Interviewer: Which surface of the target, a DUF3237 domain-containing protein, does this 93-residue minibinder cover? These are the starting sequences.

Target: MGRFTDKNGNKILAGTVLYDGDTTSDFILNDEYDNYDYIEVIYRPHPSLGQCSDKMITSKSARMHLSSAQTINGVTTIYRCQMDFEGKNVRLTGTSQAIGGASAGNEVTIYRVIGY

Binder: MKLIMEYVSKKGIKKEVKEVNSVEETEKALKDFIIKYASPKIDKSHELFIGVILEDAKEIFDEDRDYPVQGNYRLIDEDGNKIIVIMIDKSAN

Predicted starting complex, target first:
């Protein structure tokens, strides 16, 4: 049994934490990602933005693009990374691109990967 | 390829799901969606956002590729409204 509820009695879907940290580079999962039907990636595109969650249905190997763009004072900046999943391995290629004079760097941070 | 588009504003959420079969169809669908719900005209911010998506769409429609690709995209405007796009490779099962 592993079913939980929140304080309001809502059913909480239990997942398996495959990664818990704060990486901007390649990392290793606790289990093979494709042992799960889908994964959820919890990340922050840039320190000035909130956390995001995106889901991907698994396959033997897969590529996930995470891209957030923000417009401030008429300037649009794009923050993105590419995640390549194979077994326990995640290769992370991060790119932040400034447009109109904003600085660029690899600022996408992965906090958690959860398998379901 | 399955293209999911959402516009999130204080007025609520507008969502469309389309099957597209080329980079050109993807571009048209994205522009039509933005004009319908988000802005009467495509501006430079939209063009930059669409451009990133279309580069990844080229990868998705590449016949030599043997792995599934999913793209997840957000554009946050100055009022906090969001255009959200998800591209799901049709060949990924």
């Amino acid at each position: 049994m592993g079913r939980f509820t929140d304080k309001n009695g809502n059913k909480i879907l239990a997942g398996t934490v495959l990664y818990d940290g704060d990486t901007t580079s390649d990392f290793i999962l606790n289990d093979e990602y494709d042992n799960y039907d889908y994964i959820e990636v919890i990340y922050r595109p840039h320190p000035s933005l909130g956390q995001c969650s995106d889901k991907m249905i698994t396959s033997k190997s897969a590529r996930m693009h995470l891209s957030s763009a923000q417009t401030i004072n008429g300037v649009t900046t794009i923050y993105r990374c590419q995640m390549d999943f194979e077994g326990k391995n995640v290769r992370l290629t991060g790119t932040s691109q400034a447009i109109g004079g904003a600085s660029a760097g690899n600022e996408v941070t992965i906090y958690r990967v959860i398998g379901y | 390829m399955k293209l999911i588009m959402e516009y999130v504003s204080k007025k609520g959420i507008k969502k469309e799901v389309k099957e597209v079969n080329s980079v050109e169809e993807t571009e048209k669908a994205l522009k039509d969606f933005i004009i319908k719900y988000a802005s009467p005209k495509i501006d430079k911010s939209h063009e930059l956002f669409i451009g990133v998506i279309l580069e990844d769409a080229k990868e998705i429609f590449d016949e030599d590729r043997d792995y599934p690709v999913q793209g997840n995209y957000r554009l946050i405007d100055e009022d906090g409204n969001k255009i959200i796009v998800i591209m799901i490779d049709k060949s990924a099962n």

Designer: Mostly a stretch of beta sheet. The binder's third strand pairs with the target strand running from Arg63 to Thr71, while its second helix lies across neighboring side chains. All structures here are predictions, and each outcome comes from comparing modelled interfaces, with nothing measured. Each round's replacements go into the parent sequence, the best binder so far, and are judged against it.

Interviewer: What do Asp56Gln and Gln70Phe do?

Designer: The calculation disfavors them. In the second helix, Gln56 hydrogen-bonds to target His65 but gives up the aspartate's salt bridge to target Arg80. In the third strand, Phe70 rests against target Met56 and Ile57 but cannot make the glutamine's hydrogen bond to the backbone of target Lys55. Either loss could matter.

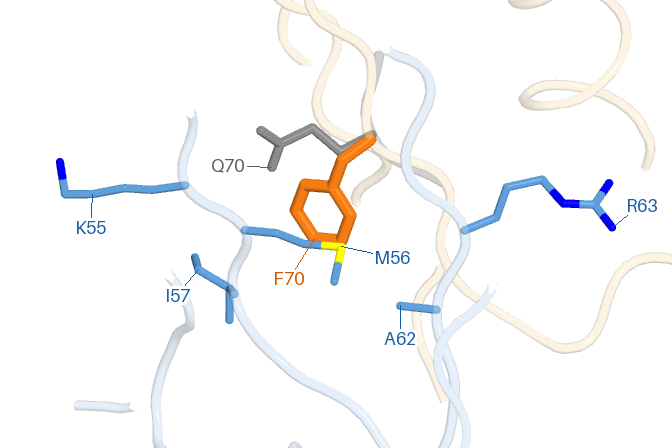
Gln70Phe, with the old side chain gray, the new one orange, and target residues including Lys55, Met56 and Ile57 blue. Only one of the repeated predictions is pictured each time, with dashes for its possible hydrogen bonds; the description keeps to bonds found in a majority of the models.

Interviewer: And Glu59Asp, Asn72Pro and Glu78Leu?

Designer: Strongly disfavored, with no reliable placement of the binder. Originally, helix residue Glu59 pairs with target Arg63, loop residue Glu78 hydrogen-bonds to the backbone of target Asn73 and Gly74, and strand residue Asn72 pairs with target His65 and Ser67. Proline lacks the backbone NH for such pairing, making it one plausible culprit.

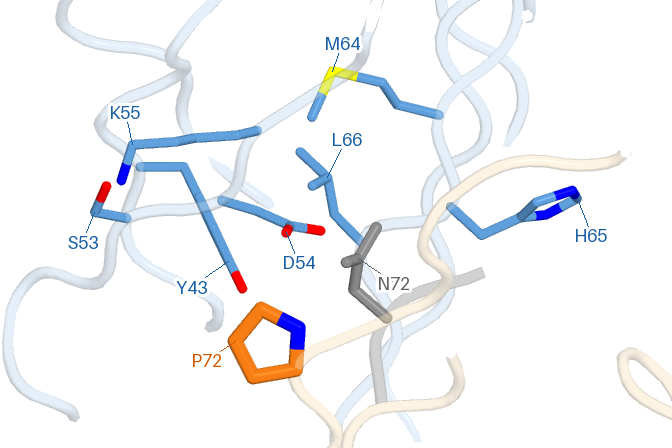
Asn72Pro beside target Asp54, His65 and Leu66.

Interviewer: How about Tyr73Arg with Glu78Trp?

Designer: These are heavily disfavored, and the binder's position becomes uncertain. In the parent sequence, strand residue Tyr73 lies against target Ser67. Arginine swaps its ring for a flexible charge while tryptophan adds bulk to the loop, and the effects cannot be separated.

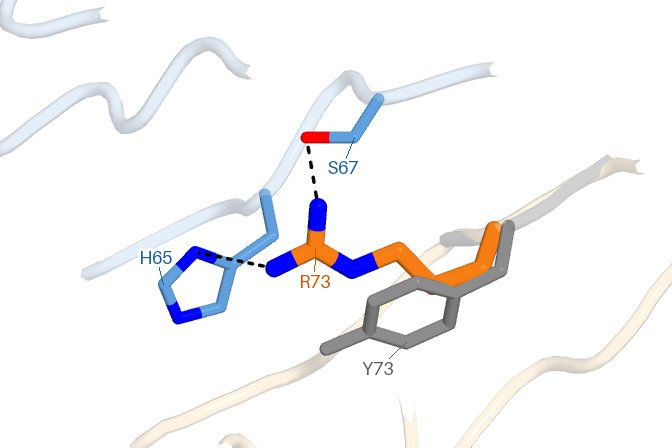
Tyr73Arg near target His65 and Ser67.

Interviewer: What about Tyr73Glu with Glu78Leu?

Designer: The calculation strongly disfavors them, again without a trustworthy complex. Leucine cannot supply Glu78's side-chain hydrogen bonds. Both charges have now fared poorly at binder position 73, but always alongside a replacement at 78.

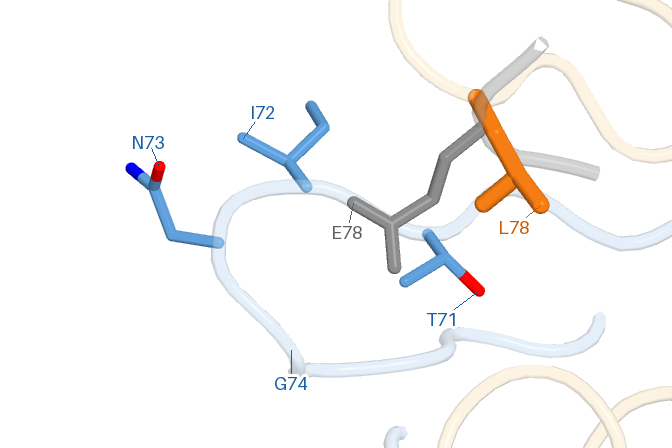
Glu78Leu by target Thr71, Ile72, Asn73 and Gly74.

Interviewer: Where do Gly71Ile and Glu78Gln lead?

Designer: To a sharply disfavored design with no dependable binding mode. Binder Gly71, in the pairing strand, only grazes target His65, and a branched side chain may not fit there. Glutamine preserves Glu78's shape but removes its charge, which could also contribute.

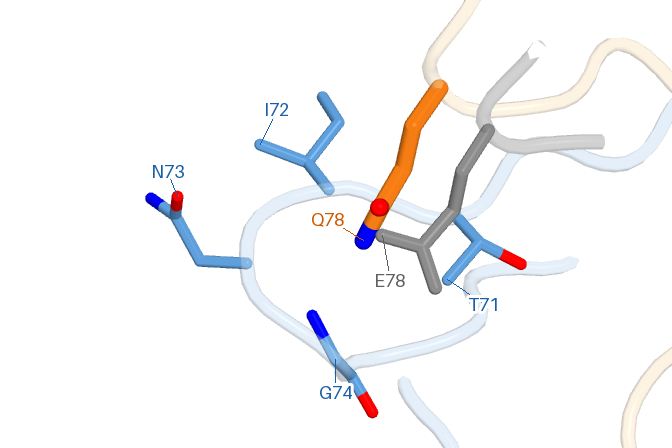
Glu78Gln with target Thr71, Ile72, Asn73 and Gly74.

Interviewer: What happens with Asp56Lys and Asp77Gln?

Designer: They are strongly disfavored. Lys56 hydrogen-bonds to target Gln82, but loses the bridge to target Arg80 and brings positive charge close to target Arg63, suggesting repulsion. Loop position 77 loses only a marginal contact with target Thr71.

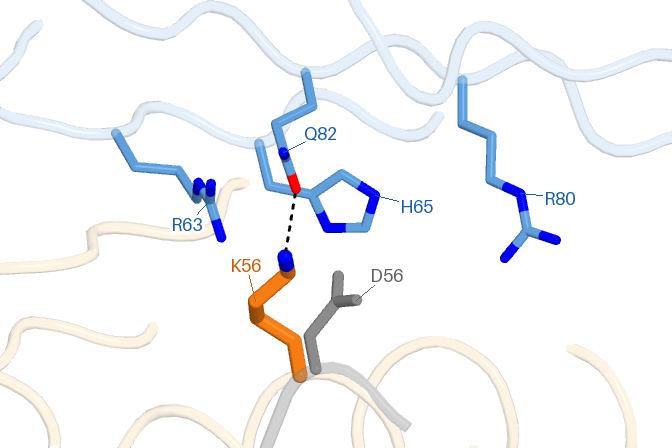
Asp56Lys among target Arg63, His65, Arg80 and Gln82.

Interviewer: And Asp56Pro, Arg74Glu and Leu75Ile?

Designer: Heavily disfavored, leaving the docking unresolved. Proline may distort the helix. In the strand, Arg74 normally forms a salt bridge with target Asp54, which glutamate would be expected to repel. Replacing Leu75, which touches target Ala69, is chemically milder.

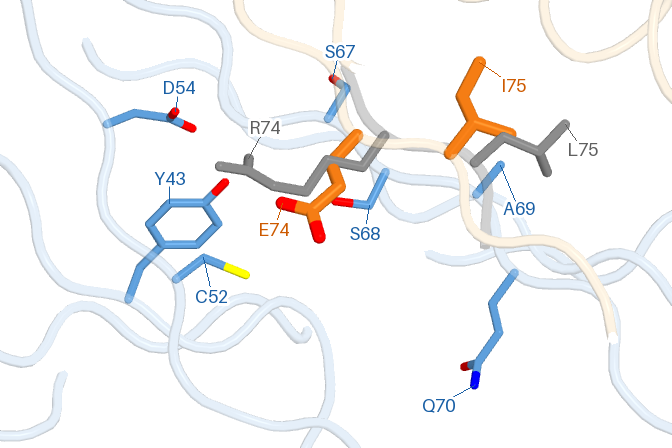
Arg74Glu and Leu75Ile near target Tyr43, Asp54 and Ala69.

Interviewer: How do Tyr67Glu and Gly71Asp fare?

Designer: The calculation disfavors them by a wide margin. Loop residue Tyr67 hydrogen-bonds to target Arg63. Glu67 makes a salt bridge there instead, but approaches the like-charged target Asp84, and binder Glu59 loses its own bridge to that arginine. Asp71 gains a hydrogen bond to target His65, yet the added acids may crowd this patch with charge.

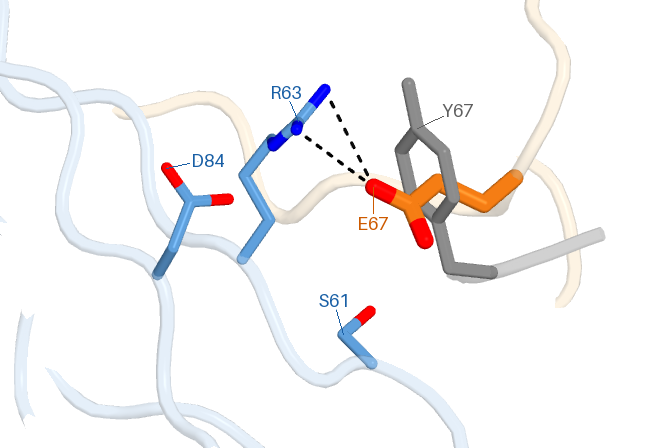
Tyr67Glu with target Ser61, Arg63 and Asp84.

Interviewer: What of Gln70Phe, Gly71Ser, Asn72Lys and Glu78Asp?

Designer: That set is strongly disfavored. Ser71 touches target His65 and Lys72 bridges to target Asp54, but the side-chain bonds from binder positions 70 and 72 to the target backbone vanish. The shorter Asp78 hardly reaches the target. A new salt bridge apparently cannot offset these losses.

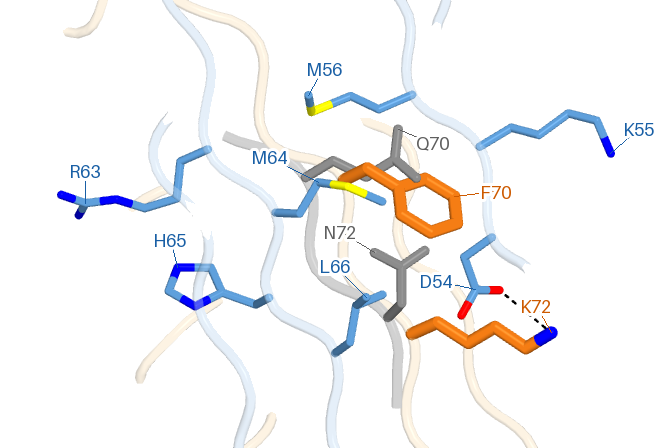
Gln70Phe and Asn72Lys beside target Asp54, Lys55, Met56 and His65.

Interviewer: What comes of Glu63Pro and Ser91Lys?

Designer: The calculation favors them, and they enter the parent sequence. Both are loop positions without lasting target contact before or after. Binder Arg74 gains a hydrogen bond to the backbone of target Ser53, while Pro68 and Val69 lose some packing. Proline might stiffen its loop, but the contacts offer no clear explanation.

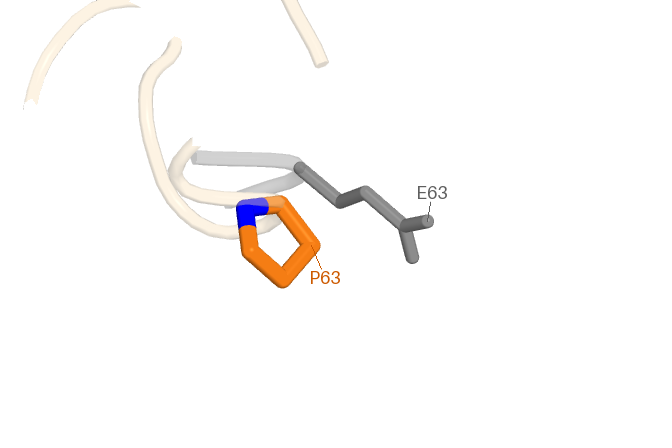
Glu63Pro, with no target residue close enough to be drawn.

Interviewer: And Asn72Gln with Ile76Val?

Designer: Strongly disfavored. Gln72 keeps its strand pairing but loses the asparagine's extra bond to the backbone of target His65 and its contact with target Leu66, perhaps because it is too long. Further along the strand, Val76 still pairs with target Ala69 but no longer with Thr71.

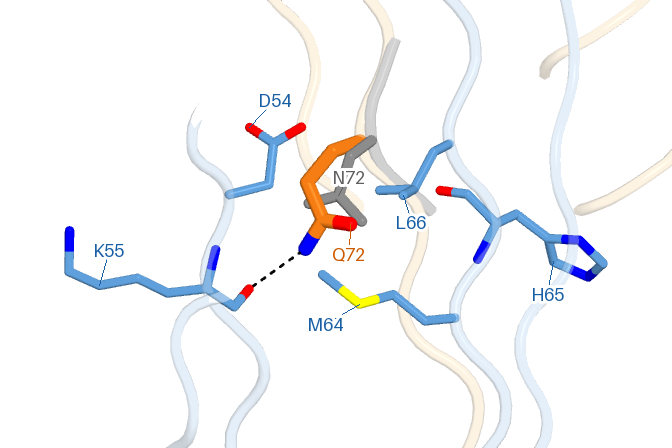
Asn72Gln near target Asp54, His65 and Leu66.

Interviewer: How about Asp79Asn, Lys82Glu and Ala92Leu?

Designer: These loop replacements are favored and carried forward. None of the original residues holds a steady target contact, and only Leu92 gains one, against target Met56. That hydrophobic pairing may help, though its contribution is not isolated.

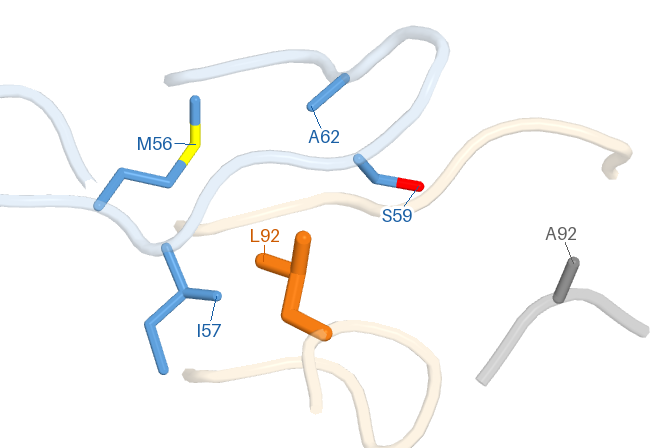
Ala92Leu near target Met56 and Ile57, with the old binder laid onto the new pose.

Interviewer: What do Glu59Lys and Tyr67Val do?

Designer: The calculation heavily disfavors them. Lys59 abandons the salt bridge to target Arg63 and the hydrogen bond to target His65. Val67 still touches that arginine but has no hydroxyl to bond with it. The patch seems to prefer its original polar partners.

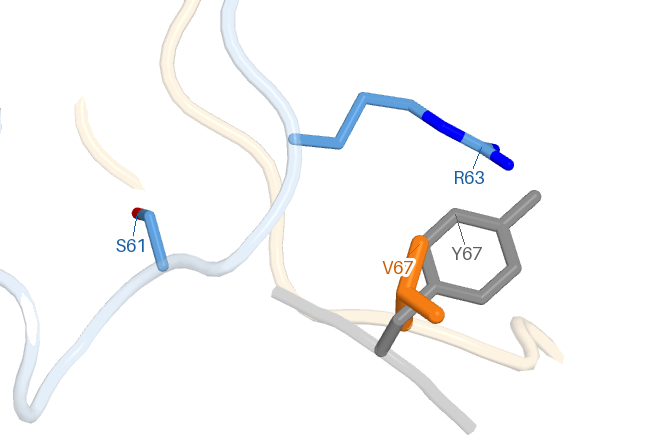
Tyr67Val beside target Ser61 and Arg63.

Interviewer: And Ser45Gln, Gln70Phe, Arg74Met and Leu92Met?

Designer: They are strongly disfavored. The strand slips register: Phe70 pairs with target His65 and Ser67 instead of Arg63 and His65, and Met74 shifts likewise, without a bridge to target Asp54. Helix residue 45 moves from target Thr76 to Thr71 and Gly74, and Met92 leaves target Met56. The slippage may explain the result.

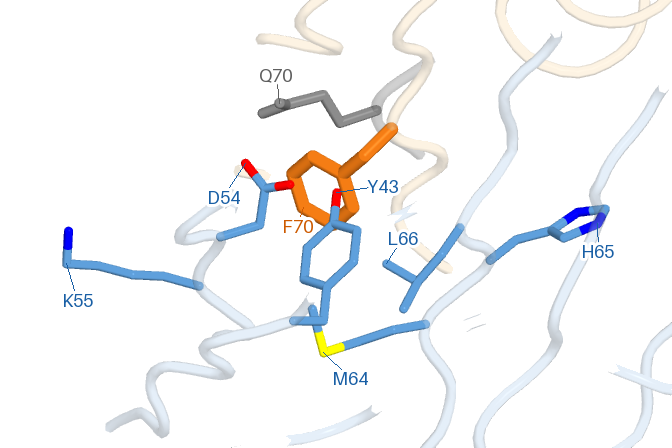
Gln70Phe near target Asp54, Met64 and Leu66, with the old binder laid onto the new pose.

Interviewer: What about Ser45Arg, Gln70Met, Tyr73Phe and Ile76Ala?

Designer: Also strongly disfavored. Arg45 stays against target Thr76 and Phe73 adds contact with target His65, but Ala76 loses touch with target Leu49. Met70 and binder Asn72 lack the side-chain bonds to the target backbone, which nonpolar contact may replace poorly.

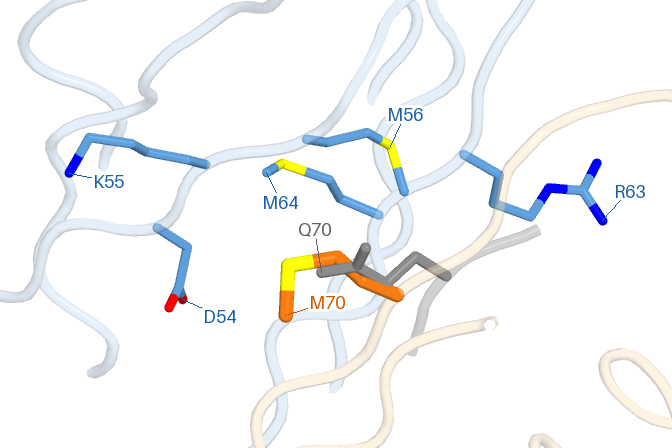
Gln70Met among target Asp54, Lys55, Met56 and Met64.

Interviewer: How do Val8Ile, Leu48Glu, Phe61Leu and Asp89Gly turn out?

Designer: They are favored by the calculation and join the parent sequence. Only position 48, in the second helix, touches the target, keeping target Thr76 and Ile99 while releasing Ile78. The others lie in the first strand, second helix and fourth strand. Binder Ser45 and Phe49 gain contacts with target Thr71 and Ala69, while binder Ile76 and Glu78 lose hydrogen bonds. The binder may sit better, but the cause is unclear.

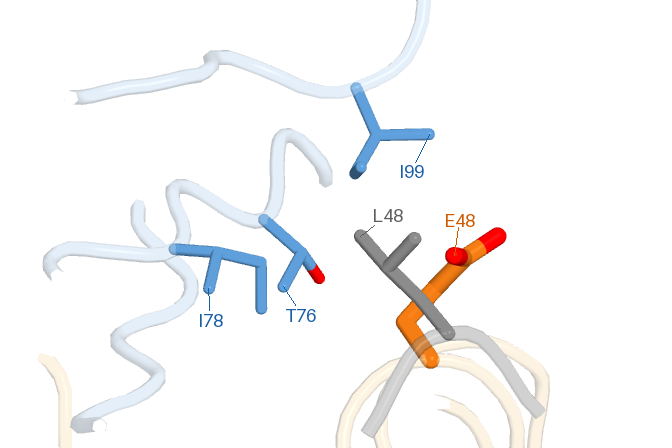
Leu48Glu with target Thr76, Ile78 and Ile99.

Interviewer: What follows from Pro68Lys, Val69Gln and Gln70Tyr?

Designer: A sharply disfavored design. Just before the strand, Lys68 switches backbone partners from target Arg63 to Ala62. Gln69 hydrogen-bonds to target His65 while binder Glu59 stops doing so, and Tyr70 loses the bond to target Lys55. The strand's entry may depend on its original geometry.

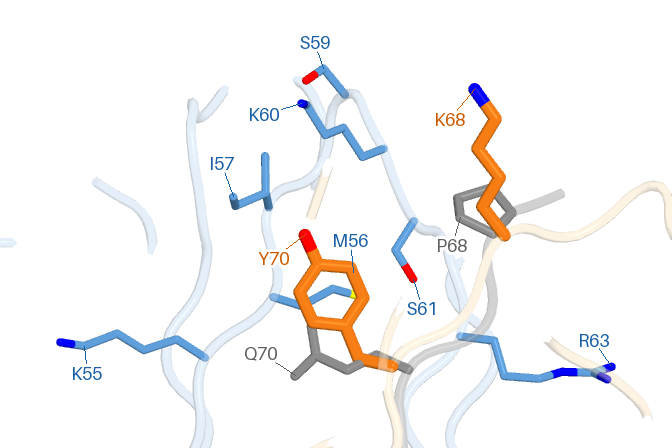
Gln70Tyr and Pro68Lys near target Lys55, Met56, Lys60 and Arg63.

Interviewer: And Asp56Gly, Arg74Ala and Ile76Val?

Designer: The calculation is about neutral, so the parent sequence stays. The salt bridges from positions 56 and 74 disappear and Val76 leaves target Leu49, but the strand pairing survives, and binder Glu55 picks up target Arg80. Those bridges therefore look dispensable here, suggesting that earlier setbacks owe more to clashing chemistry or accompanying replacements.

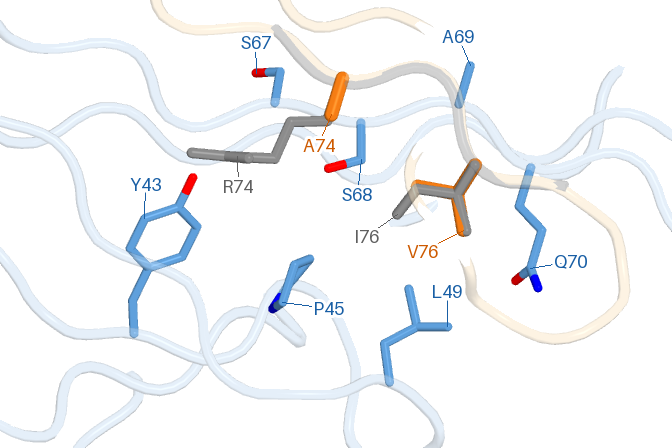
Arg74Ala and Ile76Val near target Tyr43, Leu49, Ser67 and Ala69.

Interviewer: Which design comes out best?

Designer: The one combining Glu63Pro, Ser91Lys, Asp79Asn, Lys82Glu, Ala92Leu, Val8Ile, Leu48Glu, Phe61Leu and Asp89Gly. It is strongly favored over the start, with a confidently predicted interface. Binder Lys91 and Asn93 now reach target Ser59 and Ile57, though Leu92's contact does not persist.

Final binder: MKLIMEYISKKGIKKEVKEVNSVEETEKALKDFIIKYASPKIDKSHEEFIGVILEDAKEILDPDRDYPVQGNYRLIDENGNEIIVIMIGKKLN

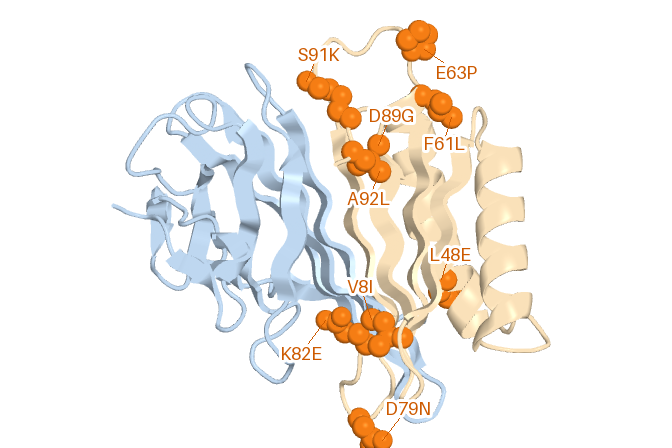
The final complex, with the target pale blue, the binder pale orange, and side chains that differ from the start as orange spheres.

Interviewer: So what does this target want from a binder?

Designer: The predictions favor a strand held in register along target Arg63 to Ala69, through the backbone of binder positions 68, 70, 72, 74 and 76. They favor amides that also bond to the target backbone, Gln70 and Asn72, with a small Gly71 between and an aromatic Tyr73 following. Target Arg63 suits the binder's acidic Glu59 and hydroxyl-bearing Tyr67, while binder Phe49 and Val52 provide nonpolar contact with target Ala69 and Ile78. Binder Glu78 is prudently kept, although its hydrogen bonding weakens in the best design. Asp56 and Arg74 complement target charges but can shrink together at little predicted cost.

The predictions argue against reversing those charges, putting proline into the pairing strand or mid-helix, and trading the amides for hydrophobic or longer side chains. The gains come with replacements mostly outside the central contacts. Since every round changes several residues, these preferences remain inferences.